Client: What is the target, and where does the binder sit?

Consultant: It is a DUF6894 domain-containing protein from Alphaproteobacteria. The binder, a nanobody, covers a site where a helix lies beside strands and a loop.

Client: Here is the target sequence: MNRFYFHIVDGQFVRDEEGQEFPGLEEAKAEAIAAARSIMREAIWAGRLPLNEGIQITDGNGTVLMTVPFRDAITIEE

And the starting nanobody: QVQLVESGGGLVQAGGSLRLSCAASGRDASTYNLAWFRRAPGKEREFVAAIRWDGGSTYYTDSVKGRFTISRDHAKNTVSLQMNSLRPEDTAVYYCAASRYSFEYRVLVKSWGQGTRVTVSA

Predicted starting complex, target first:
């Protein structure tokens, strides 16, 4: 189990001070994808789809392990 | 940012009742969904109850259903947690939380209060 920190990124930086434990980065990524979808669900109800926002995953030292853009959390079908 | 200040914690005997309060302040504080979480010694924070910004929908974790009631005073921008039939297992530090989104994923909660201690003795 390792502790991962999930920051919301949009030109503003909303820091996660608490973090959350997962077995590895793959599980942390899945959590970020789920959170991104939850954010977009609420935004769609308000008439917005913030595809340019994302969630940045770091370790406890602040090292960026990956960034999950909201657009990568969904598939847009036309 | 929304600032959150909890109050109302204390020592109570099992079977007793306690009412927690959380004052939310700051820009657009009335537009946030509000929730209570708790942390027992040696454990992670866990969800207890939430109320939507408009006061319409309430949500509870299973272990508190029928015993706890969350409510919101829009005029004072406060949220309360009425805790009845308290058990020793309810002993924890209780935190007020705010989000523009759901509380389903902890990453969505970006505003926390400092906490208020509740101790339930046998």

Consultant: All structures and binding effects here are computed, not measured. Numbering is sequential along each chain, with no antibody scheme. The binder's CDR3 loop supplies most contacts. Each variant is built on and compared with the best design so far, the reference.

Client: Are the binder edits Y101->W, R106->T and K110->R deleterious to binding?

Consultant: No, they are predicted to be highly advantageous, and this variant becomes the reference. W101 reaches target I8 as well as I39. T106 gives up arginine's salt bridge to target E18, but escapes the like charge of R3 and hydrogen-bonds to Q20. R110 keeps lysine's hydrogen bond to the target's F6 backbone and adds one at V14, as its branched head allows. Any of these may contribute.

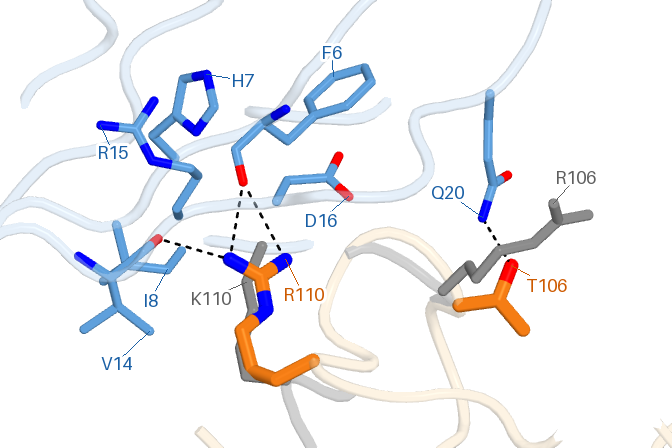
K110->R and R106->T (old side chains gray, new orange) beside target F6, V14 and Q20 (blue). The close-ups each come from a single predicted structure, whose polar contacts are dashed; the text follows the consensus of the predictions, so the two can differ.

Client: How would you characterise the impact of R100->N, W101->T and L108->I on the bound state?

Consultant: It is greatly destabilised in the prediction, with no reliable pose. In the reference, R100 only grazes target E42, while W101 and L108 both touch target I39. Shrinking one and reshaping the other may loosen that hydrophobic cover.

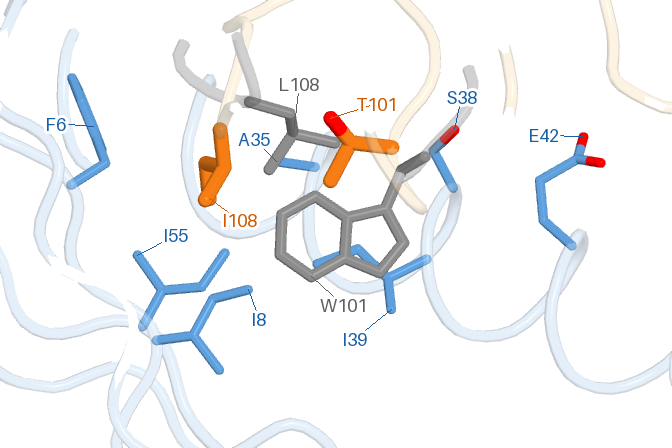
L108->I and W101->T near target I8, A35 and I39.

Client: Do Y105->V and V107->T impair binding?

Consultant: Yes, predicted binding is severely impaired, and the new contacts are uncertain. Y105 lies along target A34, A35 and S38, and V107 nestles against target F6 and F22. Valine probably covers less helix, while threonine brings a hydroxyl to a greasy spot.

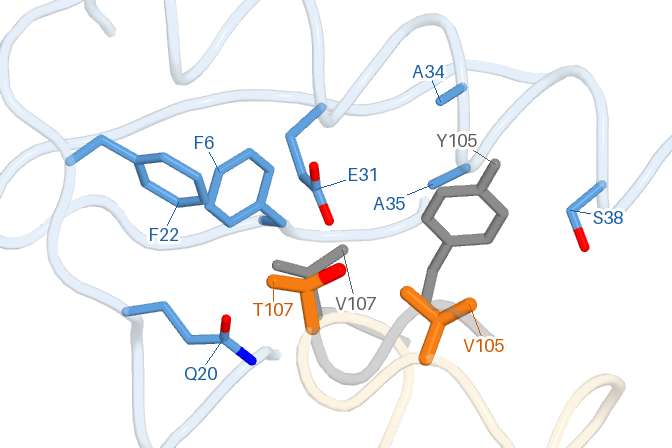
V107->T and Y105->V overlaid on the reference pose, with target F6, F22 and A35.

Client: Is complex formation favoured or disfavoured by R52->L, L108->W and R110->Y?

Consultant: Strongly disfavoured, by prediction, and no clear arrangement emerges. R52 has no lasting contact to lose, but tryptophan may crowd target A35 and I39, and tyrosine is unlikely to reproduce arginine's bonds to the target backbone.

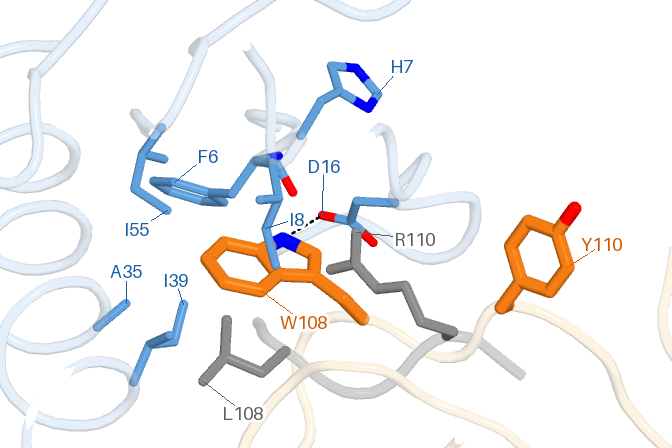
L108->W and R110->Y with target F6, D16, A35 and I39.

Client: If the binder carried W101->Y and V107->A, would binding get stronger?

Consultant: No, it is expected to weaken sharply, leaving the pose unresolved. Tyrosine keeps a ring for target I39, whereas alanine may leave a gap where valine meets target F6 and F22.

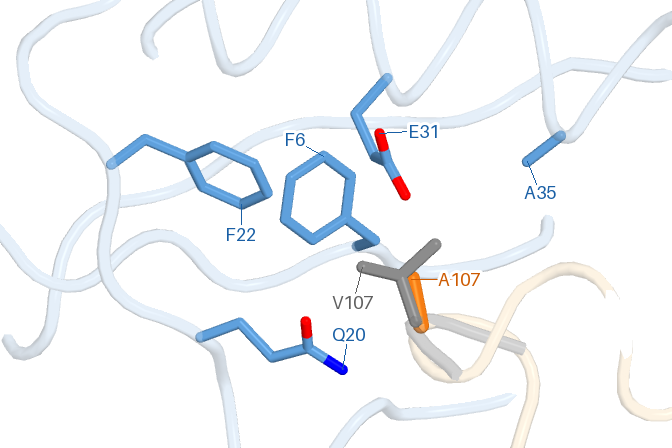
V107->A overlaid on the reference pose, with target F6, Q20 and F22.

Client: Are V107->A and R110->K deleterious?

Consultant: Yes, heavily so in the prediction, which cannot place the binder reliably. The same gap may open, and lysine may not sustain both of arginine's backbone bonds, to target F6 and V14.

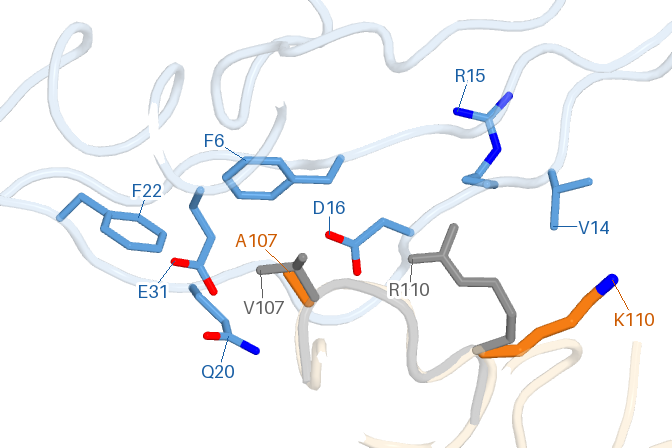
V107->A and R110->K on the reference pose, with target F6, V14 and F22.

Client: What do S102->Y, Y105->I and T106->N do to the bound state?

Consultant: The modelled state is greatly destabilised, its geometry uncertain. S102 just brushes target S38 and E42, where tyrosine may not fit. Isoleucine removes the ring lying on the helix, and asparagine may disturb the hydrogen bonding to target Q20.

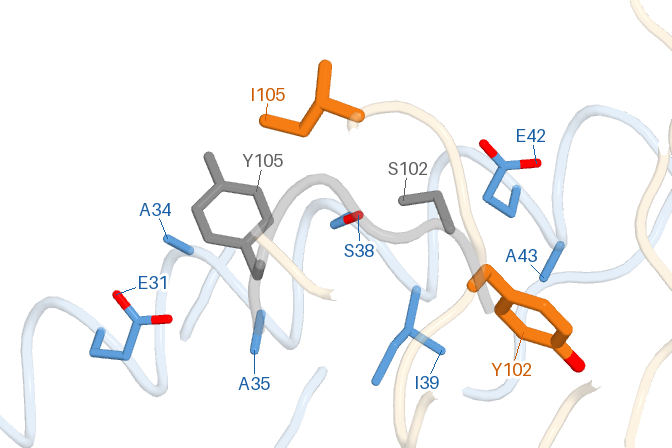
S102->Y and Y105->I beside target A34, S38 and E42.

Client: Do T106->A and V107->A impair binding?

Consultant: Yes, computed binding suffers badly, with no dependable pose. The alanines remove a hydroxyl suited to target Q20 and carbons that touch F6 and F22, plausibly weakening neighbouring anchors together.

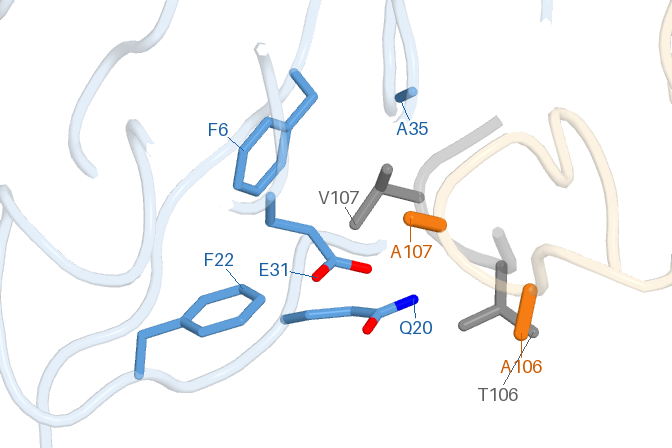
V107->A and T106->A on the reference pose, with target F6, Q20 and F22.

Client: Is complex formation favoured or disfavoured by E104->Q and L108->W?

Consultant: Strongly disfavoured, with no settled pose predicted. Neutral glutamine cannot keep the salt bridge to target R41, and tryptophan again may be too bulky for leucine's place against the helix.

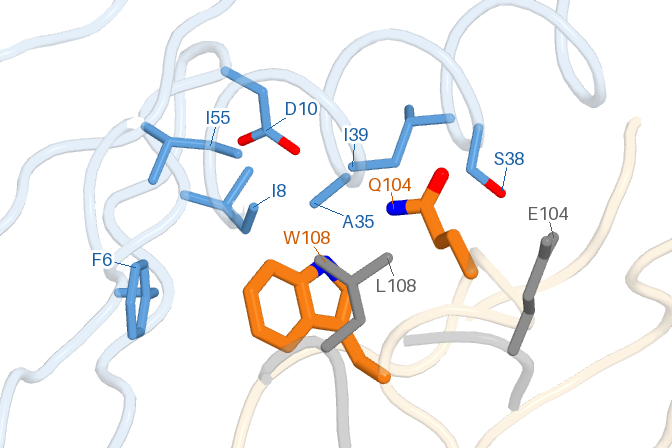
L108->W and E104->Q near target A35, S38 and I39.

Client: With R52->Y, Y105->M and V107->H, would binding get stronger?

Consultant: No, it is predicted to weaken greatly, and the new contacts cannot be trusted. Flexible methionine replaces a flat ring on the target helix, while histidine is probably too polar or wide for valine's niche by target F6.

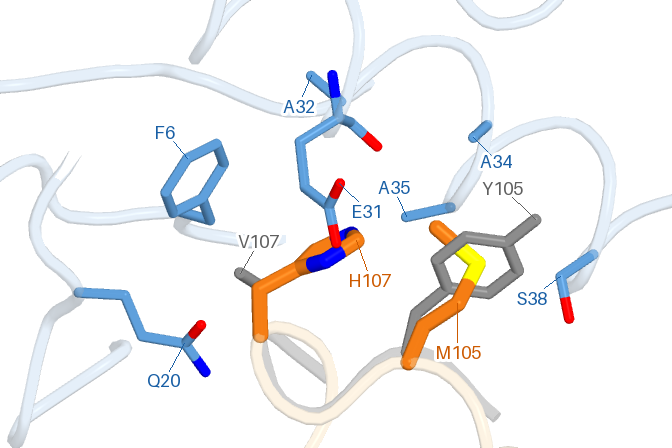
V107->H and Y105->M on the reference pose, with target F6, E31 and A35.

Client: Are R100->K, W101->F and T106->K deleterious?

Consultant: Yes, very, according to a prediction that leaves the binder's position unclear. The first two edits preserve charge and aromatic character respectively. The third puts a long cation where compact threonine bonds to target Q20, a plausible but unisolated cause.

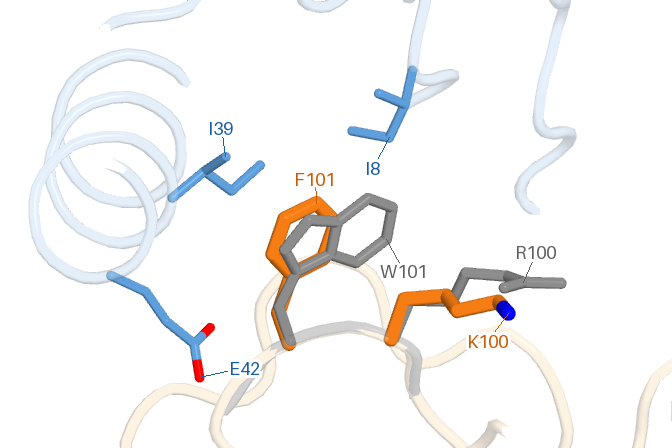
W101->F and R100->K on the reference pose, with target I8, I39 and E42.

Client: How do R52->K, Y105->F and R110->K affect the bound state?

Consultant: It is destabilised in the model, though less drastically. Position 52 still makes no steady contact, and F105 keeps the helix contacts, adding target E31. K110 touches target V14 but loses the backbone bonds to F6 and V14, and binder T106 loses its backbone bond to target Q20. Those losses may explain the decline.

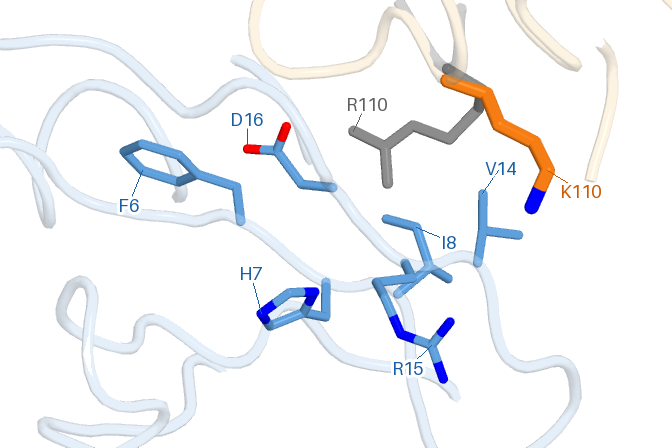
R110->K beside target F6, V14 and D16.

Client: Do W101->F, T106->K and V107->A impair binding?

Consultant: Yes, predicted binding falls steeply, without a credible pose. Threonine's bonding to target Q20 and valine's fit against F6 and F22 are probably both compromised, while the ring on target I8 and I39 shrinks.

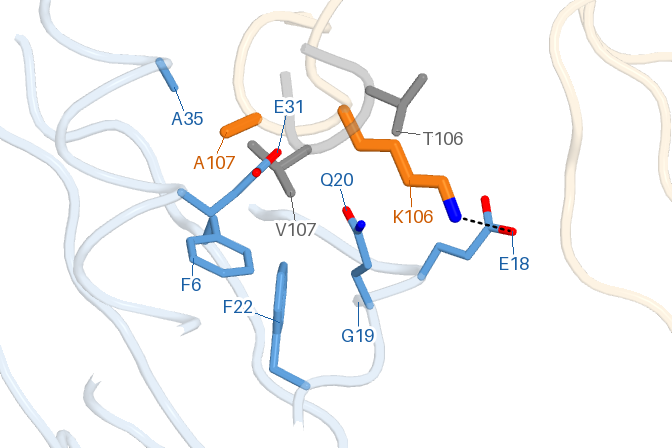
V107->A and T106->K near target F6, Q20 and F22.

Client: Is complex formation favoured or disfavoured by R52->Y and T106->D?

Consultant: Heavily disfavoured in the prediction, with placement uncertain. Aspartate lacks threonine's donor hydroxyl for target Q20 and might be repelled by target E18. The contacts reveal nothing about the edit at 52.

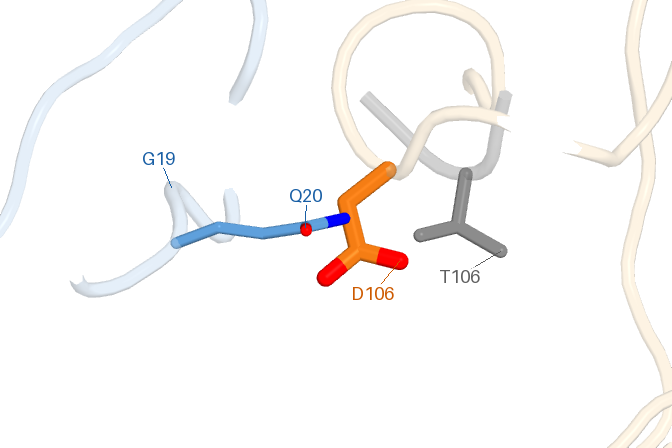
T106->D on the reference pose, with target G19 and Q20.

Client: Would W101->Y, T106->S and V107->R make binding stronger?

Consultant: No, it is expected to become far weaker, with no well-defined complex. Tyrosine retains a ring and serine a hydroxyl, but arginine would force a long, charged chain into valine's spot against target F6 and F22.

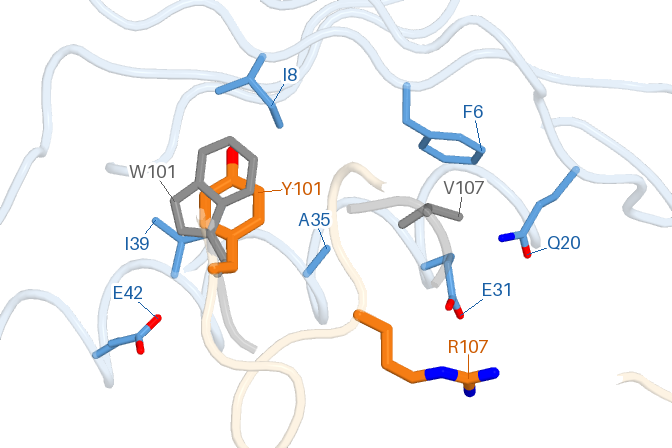
W101->Y and V107->R on the reference pose, with target F6, I8 and I39.

Client: Are R52->K, W101->K and V107->N deleterious?

Consultant: Yes, severely in the prediction, and no pose is convincing. Lysine replaces the ring on target I8 and I39, and asparagine the valine on F6 and F22, probably leaving both hydrophobic patches poorly matched.

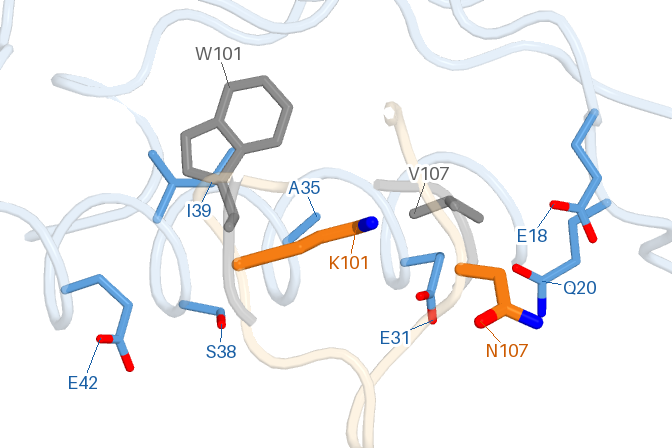
W101->K and V107->N near target Q20, A35 and I39.

Client: How would you characterise the impact of W101->Y and V107->I?

Consultant: The predicted bound state is greatly stabilised, and this variant becomes the reference. Y101 holds target I8 and I39 as tryptophan does. I107 keeps valine's contacts with target F6, Q20, F22 and E31 and also reaches A35. Binder Y105 gains target E31, and binder L108 gains target I8. The earlier variant pairing Y101 with alanine differs only at 107, so isoleucine clearly beats alanine, probably by filling the niche. The gain over the previous reference belongs to both edits jointly.

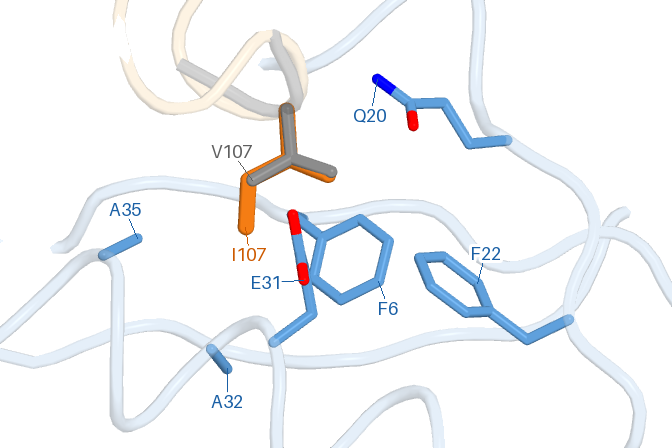
V107->I among target F6, F22, E31 and A35.

Client: Do Y105->R and V109->M impair binding?

Consultant: Yes, modelled binding is greatly impaired. R105 stays on the helix and forms a salt bridge with target E31, while M109 loses valine's faint touch on target D16. Binder R52 gains a salt bridge to target E42, but hydrogen bonds from binder S102 to E42 and from binder T106 to target Q20 are lost. The new charge pairs apparently do not compensate.

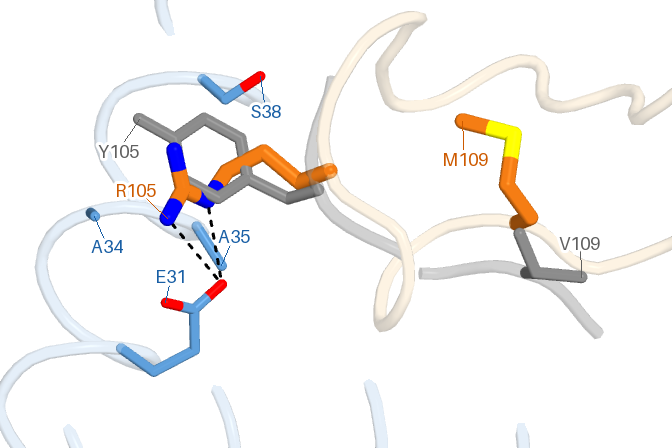
Y105->R and V109->M, with target E31, A34, A35 and S38.

Client: Which design is best overall?

Consultant: The current reference, predicted to bind far better than the start, carries R106->T, V107->I and K110->R: QVQLVESGGGLVQAGGSLRLSCAASGRDASTYNLAWFRRAPGKEREFVAAIRWDGGSTYYTDSVKGRFTISRDHAKNTVSLQMNSLRPEDTAVYYCAASRYSFEYTILVRSWGQGTRVTVSA

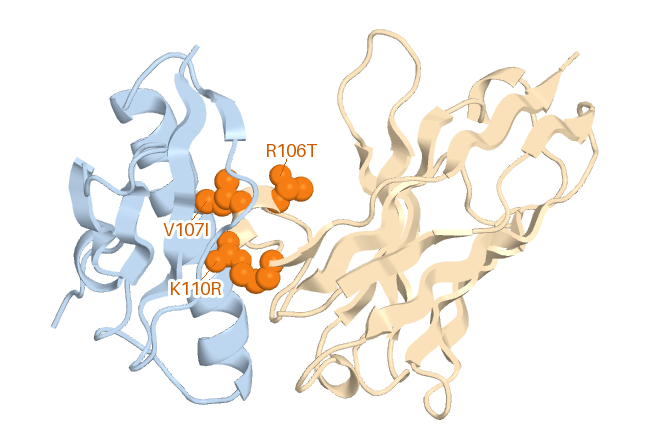
The final complex, target pale blue and binder pale orange, with side chains that differ from the start as orange spheres.

Client: What does this target want from a binder?

Consultant: The predictions favour a closely fitted hydrophobic centre in CDR3: isoleucine at 107 against target F6, F22 and A35, leucine at 108 and an aromatic ring at 101 over target I8 and I39, and tyrosine at 105 along the helix.

Around it they favour well-placed polar groups: threonine at 106 for target Q20, arginine at 110 for the target backbone at F6 and V14, and serine at 102 for target E42. Binder E104, R100 and R45 pair with target R41, D10 and E18 respectively.

They discourage small or polar residues at 107, tryptophan at 108, charge at 106, and giving up the ring at 105 or the arginine at 110. Because the edits come in groups, most of these preferences remain inferences.